Side-chain preferences of an antibody Fv modelled against a DUF2267 protein

A lone tyrosine sits among the glutamates and arginines of a mostly helical surface on the target, a DUF2267 domain-containing protein from Rubrobacteraceae. The binder modelled against this surface is an antibody Fv, comprising heavy-chain (HC) and light-chain (LC) variable domains. Every structure and every effect on binding described here comes from computation, not experiment.

Target sequence: MNGERFVAEVKNLAEVDSNERAREAVRATLETLGERLAGNEPSNLAAQLPPEVAPFVEGEGGREAFAVEEFYGRVARKEGVDEEEAVKHARAVATVLQTAVTGGELGDVRSQLGKGYGELFGQPGSSA

Starting Fv: VH: QITLKESGPTLVKPTQTLTLTCTVSGFSLTDALIHWIRQPPGKALEWLGVIILEYVSSYNAAFMSRLTITKDNSKNQVVLTMNNMDPVDTATYYCARMGSTKKGKNYWGQGTLVTVSS VL: DIQMTQSPSSLSASVGDRVTITCKASQDKDIEVAWYQQKPGKAPKLLIYDITNRYTGVPDRFSGSGYGTDFTFTISSLQPEDIATYFCQQHYFLRRTFGQGTKLEIK

Modelled complex:
Amino acid sequence: MNGERFVAEVKNLAEVDSNERAREAVRATLETLGERLAGNEPSNLAAQLPPEVAPFVEGEGGREAFAVEEFYGRVARKEGVDEEEAVKHARAVATVLQTAVTGGELGDVRSQLGKGYGELFGQPGSSA
Amino acid sequence: QITLKESGPTLVKPTQTLTLTCTVSGFSLTDALIHWIRQPPGKALEWLGVIILEYVSSYNAAFMSRLTITKDNSKNQVVLTMNNMDPVDTATYYCARMGSTKKGKNYWGQGTLVTVSS
Amino acid sequence: DIQMTQSPSSLSASVGDRVTITCKASQDKDIEVAWYQQKPGKAPKLLIYDITNRYTGVPDRFSGSGYGTDFTFTISSLQPEDIATYFCQQHYFLRRTFGQGTKLEIK
């Protein structure tokens, strides 16, 4: 999946009105994911993403263990949107992410995030 | 018109479980964050928690051992369950829709007084 | 969770006075602060959000300010209808904490 399609799919699922807003949703969500993941996982995930969005998951930081409510709050602040919009946007990006990466890589990411992040990927309470 | 309305018992005996229902109208519950807040008579507001997604909630640490918040999007209902009620839990209980403050999403129910006594 | 210490607990002032209420956060985080007005028997009403912004329909005599851990709510010229209890509320990544409230009375 190329970066243009990635952003277009997010635009459709998040129901935002422009490519720019969709790119901001992608950036905010992937940057927050990079802050949450540890070890080699940001680099492994980035290697499977389109070049236009891959850098967002590879921030300087990371290794912060926070629950999914803080994940959504961070997305909201990075985008400058309401928390309800941020939840919708983050789930849209997570949905498209699942189509862009291998099942093995998705499993590794979800294992680090833990059980409370299941619904972010469309699965309630699951770490599987 | 956006509305939230709390319903449930107004009198509960000590040790019993309280169940309150917040019924919403005028918006999709699927896309909304619903908070519960209580206020003991003459005292401060206390945030109890928020339900974010059907199975994802965040709770005030002081209450998390006995508090559960759930929602049923198809019924437009959010349910608060609080175990082992005590007279100090006597309060007006509110459900509210609150956003991050920039969008005018700040709506409260009228509240319901729950008295805990024998 | 971040605690909000509100002062004073009660305040008596005359119509036309400038009224100031403060809240101090227990941690220097990038928090959002709101101010609510509550009249007896009623749900709280939002007045100020994100430290400085007036909510829809709120008169301009109500204002907020603050930075770091110190937050201030001001009524520039007190009116009789402003008798109420006022609460600050912090907001940090979907979690909320309220100050203990300030009862405001007219002399």

Numbering runs sequentially along each chain and follows no antibody scheme; residues without an HC or LC label belong to the target. In the starting model, HC I52 and LC L94 meet the tyrosine, Y72. The CDR-H3 and CDR-L3 loops bring basic side chains to the acidic run of D82, E83 and E84, while CDR-H2 gathers around E119. Each variant is built on and compared with the template, the best design so far.

The LC F93N + LC R96N variant, modelled with the target, appears to be a weaker binder. In the template, LC F93 lies across E70, G73, R74 and R77, and LC R96 forms a salt bridge with E83. The variant docks differently, with LC N93 against L106 and hydrogen-bonded to R110, and LC N96 bonded to Q123. Removing both a ring and a charge from CDR-L3 probably releases its original hold.

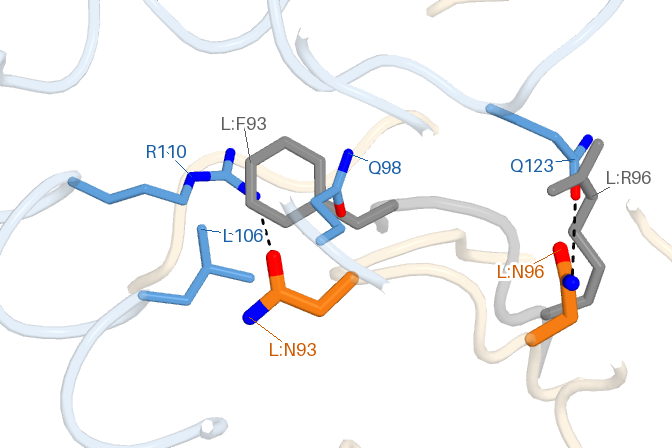
LC F93N + LC R96N near target L106, R110 and Q123, with the old binder laid onto the new pose, old side chains gray, new ones orange and target residues blue. Throughout, dashed lines are the polar contacts of just the one model drawn; a bond that most other predictions lack is treated as absent in the text.

With HC S58N + HC K103N, predicted binding is far looser than the template's. HC S58 in CDR-H2 originally hydrogen-bonds to E69, and HC K103 in CDR-H3 rests against D82. The variant cannot be placed reliably on the target, so the contacts of the asparagines are unknown and the loss cannot be assigned to either.

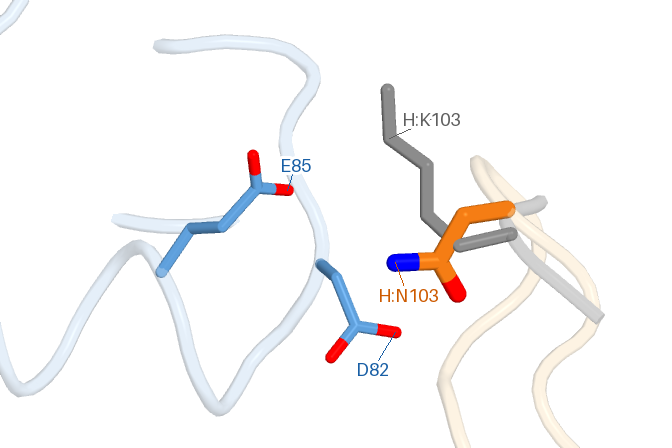
HC K103N beside target D82 and E85.

In terms of computed binding, HC L53R + LC L94R is a large step backward. The template's HC L53 contacts V87, R91 and E119, while LC L94 fits among E69, Y72 and E83. No dependable binding mode emerges. Despite the nearby glutamates, these leucines probably supply nonpolar packing that arginine reproduces poorly.

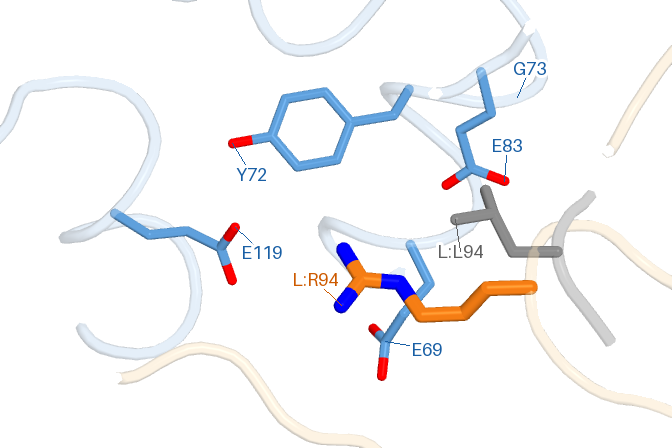
LC L94R among target E69, Y72, G73 and E83.

The HC G99E + LC L94K change sharply decreases predicted affinity and leaves the docking uncertain. HC G99 in CDR-H3 only grazes D82, and a glutamate there would add bulk and negative charge beside the acidic run. Lysine at LC 94 would put a charge where leucine meets Y72. Either could account for the loss.

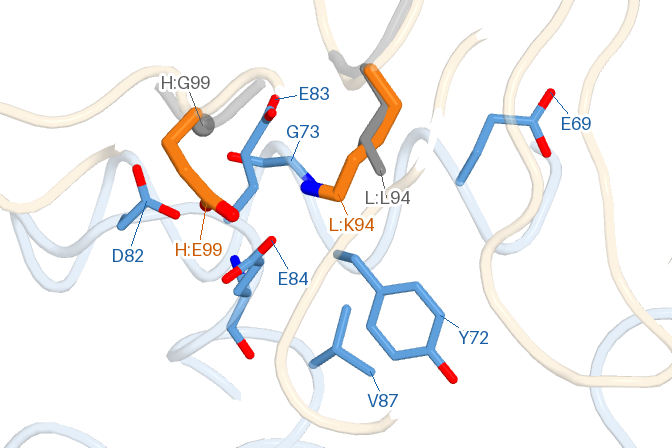
HC G99E + LC L94K, laid onto the template's pose, near target Y72, D82, E83 and E84.

HC K103R + LC L94W is expected to make the Fv a much looser binder, and its position on the target is unresolved. Arginine preserves the positive charge near D82, whereas tryptophan puts a large, rigid ring system in the leucine's place beside Y72. Crowding at LC 94 is the more plausible cause, although it is not tested alone.

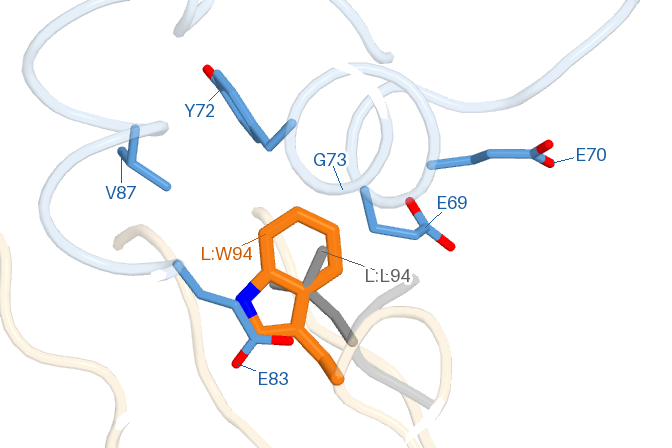
LC L94W among target E69, Y72, E83 and V87.

Variant HC L33Q + HC Y55V shows a large loss in computed affinity, with no trustworthy arrangement of the complex. In the template, HC L33 in CDR-H1 lies against E84, and HC Y55 in CDR-H2 covers E119 and P124. Their backbone hydrogen bonds could in principle survive substitution, so the polar glutamine or the smaller valine may instead disturb the packing that supports them.

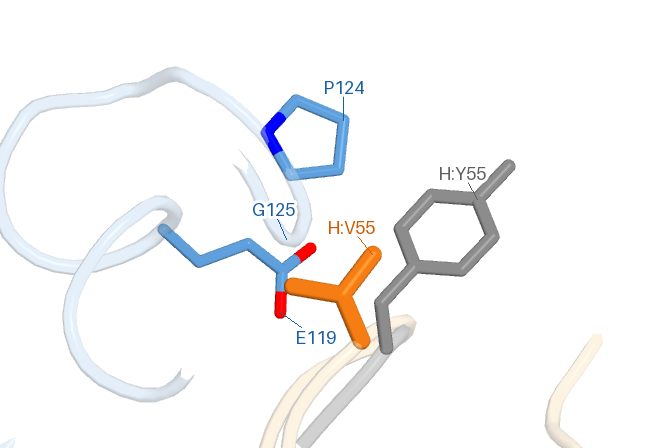
HC Y55V, laid onto the template's pose, beside target E119, P124 and G125.

Modelled in complex with the target, the HC D31N + LC L94M variant appears to be a stronger binder. HC D31 in CDR-H1 scarcely reaches E84 and K88, whereas the asparagine settles against K88 and removes a negative charge near E84. LC M94 retains the leucine's packing with E69, Y72 and E83 and its backbone bond to E83; its flexible, unbranched chain may fit more comfortably. Some hydrogen bonds from HC S58 and HC S100 disappear, and HC V56 gains contact with V68, so the contacts only partly explain the gain. Both substitutions are carried forward in the new template.

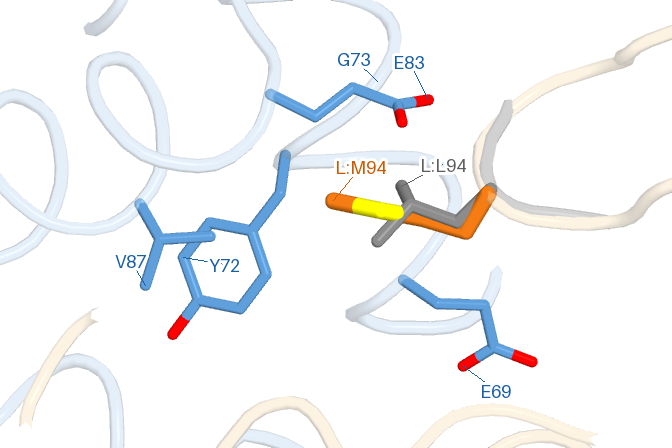
LC L94M among target E69, Y72, E83 and V87.

With HC A32E + HC G99E, the Fv is predicted to bind far more loosely than this template, and no reliable complex results. The small residues HC A32 and HC G99 lie just within reach of E84 and D82, respectively. Glutamates would probably both crowd these target residues and repel them.

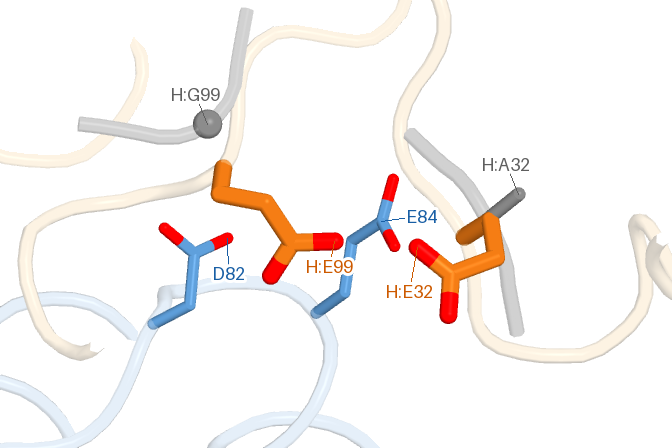
HC A32E + HC G99E, laid onto the template's pose, facing target D82 and E84.

For predicted binding, HC A32N + LC M94H is a major setback, again without a settled docking. Asparagine enlarges the side chain beside E84, and histidine replaces the pliable methionine at Y72 with a polar ring. The result is consistent with a preference for aliphatic side chains at LC 94, though HC A32N may contribute.

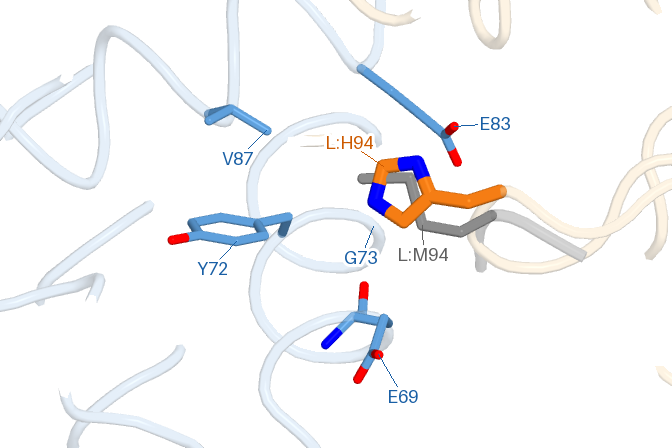
LC M94H among target E69, Y72, E83 and V87.

The HC N31E + HC L33N change greatly lowers modelled affinity. HC E31 turns the contact with K88 into a salt bridge but also approaches the like-charged E15. HC N33 keeps the backbone bond and packing with E84, yet lacks the contact the template's leucine makes with E83. Repulsion and reduced nonpolar packing in CDR-H1 seem to outweigh the new ion pairing, which also includes HC K105 with E84.

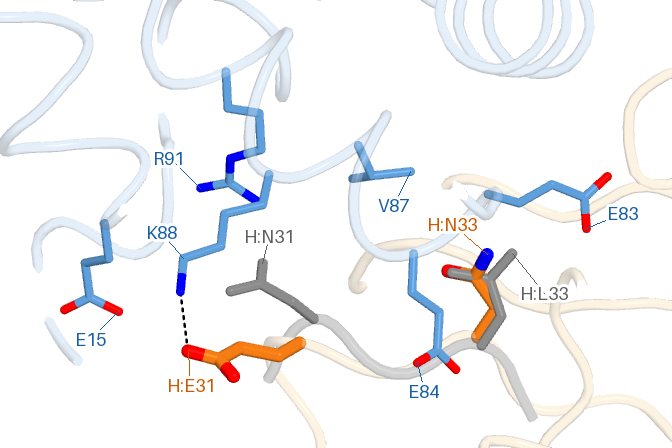
HC N31E + HC L33N near target E15, E83, E84 and K88.

LC D30S + LC R96S is predicted to loosen binding considerably. In CDR-L1, LC S30 preserves the aspartate's backbone hydrogen bond to R77, but LC S96 loses the salt bridge with E83 and finds no lasting partner. The Fv shifts, and CDR-H2 gives up packing with E69, Y72 and E119. Both variants lacking LC R96 move on the target, which suggests that this arginine helps fix the orientation.

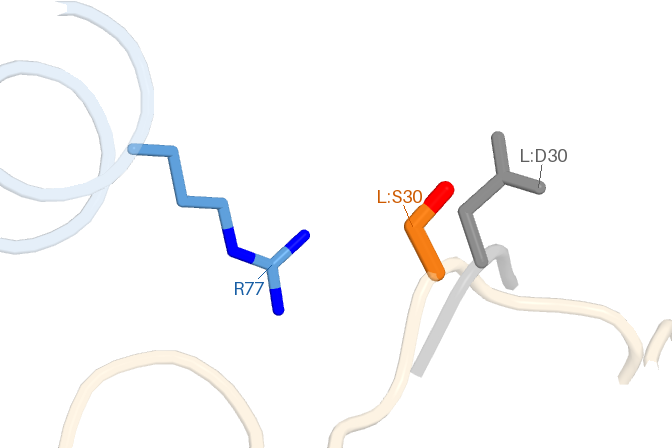
LC D30S beside target R77.

Variant HC L33I + HC I52E shows a steep fall in computed affinity. HC I33 reproduces the leucine's contacts with E83 and E84. HC E52, however, abandons the isoleucine's packing with E69, Y72 and V87 and sets its carboxylate near that of E69, while HC Y55 loses its backbone bond to E119. The contacts point to HC I52E as the likelier cause.

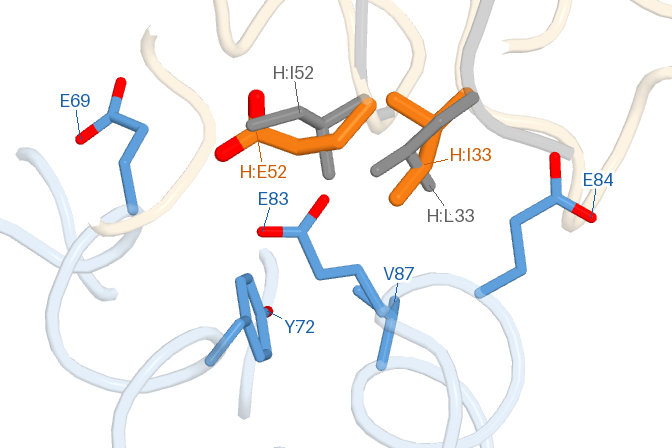
HC L33I + HC I52E near target E69, Y72, E83, E84 and V87.

The modelled HC L53R + HC R97S variant appears to be a much weaker binder. HC R53 still lies against V87, R91 and E119 and gains a salt bridge with E119, but it loses the template's contact with Y72 and brings positive charge close to R91. In CDR-H3, HC S97 hardly reaches E84, the arginine's former salt-bridge partner. HC K105 pairs with E84 instead, apparently without offsetting these costs.

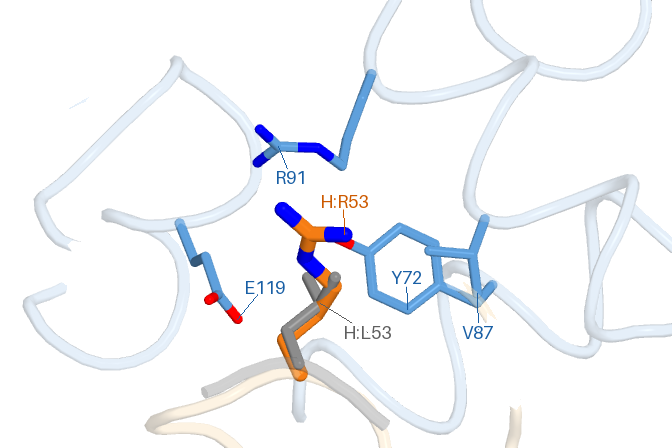
HC L53R among target Y72, V87, R91 and E119.

With HC N31D + LC F93Y, predicted binding is about on par with the template, which is retained. The restored aspartate draws back from K88, and LC Y93 covers E70, G73, R74 and R77 as phenylalanine does, suggesting that the hydroxyl is tolerated. The result hints that LC L94M matters more than HC D31N in the earlier gain, although the tyrosine could be masking a cost of the reversion.

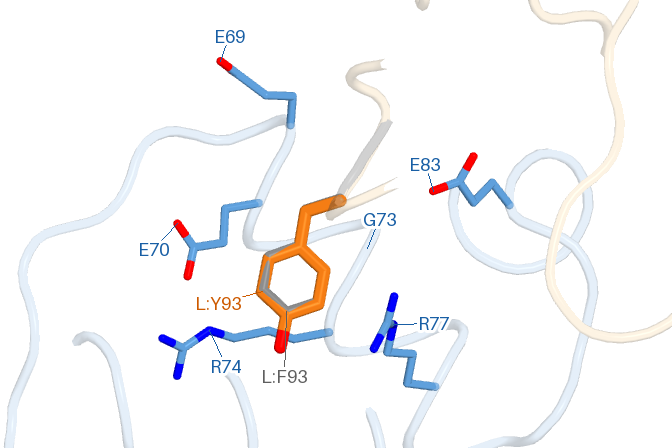
LC F93Y against target E70, G73, R74 and R77.

In terms of computed binding, HC V56D + HC S58A is an improvement over the template. HC V56 touches V68 and E119; the aspartate leaves V68 but stays against E119 and forms a backbone hydrogen bond to it, as HC E54 now does too. HC A58 keeps the serine's packing with E69, and LC R95 gains a salt bridge to that glutamate. These additions may outweigh both the like charges of HC D56 and E119 and the lost contact between HC L53 and Y72. Neither substitution can be credited alone, and both are kept.

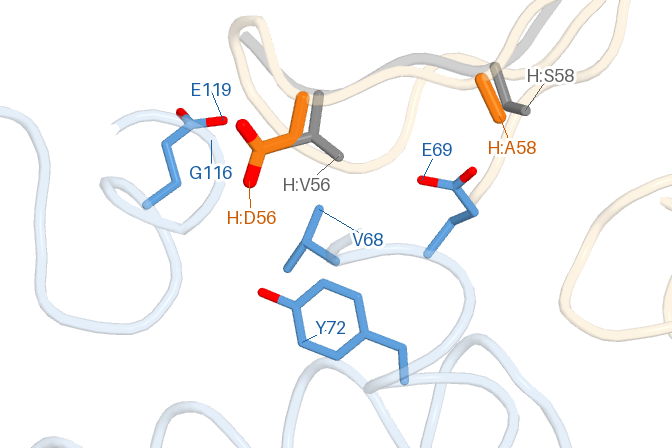
HC V56D + HC S58A near target V68, E69, Y72 and E119.

The best design overall is therefore HC D31N + HC V56D + HC S58A + LC L94M, which is predicted to bind far better than the starting Fv.

Final Fv: VH: QITLKESGPTLVKPTQTLTLTCTVSGFSLTNALIHWIRQPPGKALEWLGVIILEYDSAYNAAFMSRLTITKDNSKNQVVLTMNNMDPVDTATYYCARMGSTKKGKNYWGQGTLVTVSS VL: DIQMTQSPSSLSASVGDRVTITCKASQDKDIEVAWYQQKPGKAPKLLIYDITNRYTGVPDRFSGSGYGTDFTFTISSLQPEDIATYFCQQHYFMRRTFGQGTKLEIK

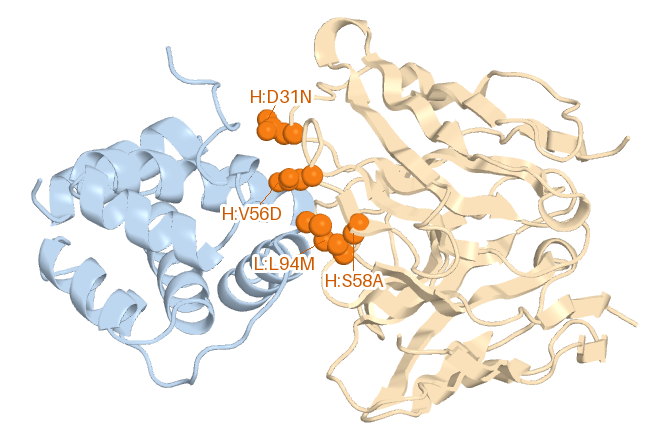
The whole final complex, with the target pale blue, the binder pale orange and the side chains that differ from the start as orange spheres.

The predictions favor nonpolar packing at the center of this highly charged site. Around Y72 and V87, that means isoleucine at HC 52, leucine at HC 53 and methionine or leucine at LC 94; every variant with a charged or ring-bearing residue at LC 94 fares far worse. The preferred designs also keep leucine at HC 33 against E83 and E84, tyrosine at HC 55, and phenylalanine or tyrosine at LC 93 over G73. Because the substitutions come in pairs, these preferences for single positions remain inferences.

Around that center, the models favor arginines at LC 96 and HC 97 to pair with E83 and E84, supported by LC R95 at E69 and by backbone hydrogen bonds from CDR-H2 to E119 and from CDR-H3 to D82. They favor small residues at HC 32, HC 58 and HC 99, and disfavor glutamate facing the acidic run or at HC 52, although aspartate is accommodated at HC 56, where the backbone engages E119. The trade to avoid is giving up existing packing or an anchoring arginine for a new salt bridge that has a like charge close by.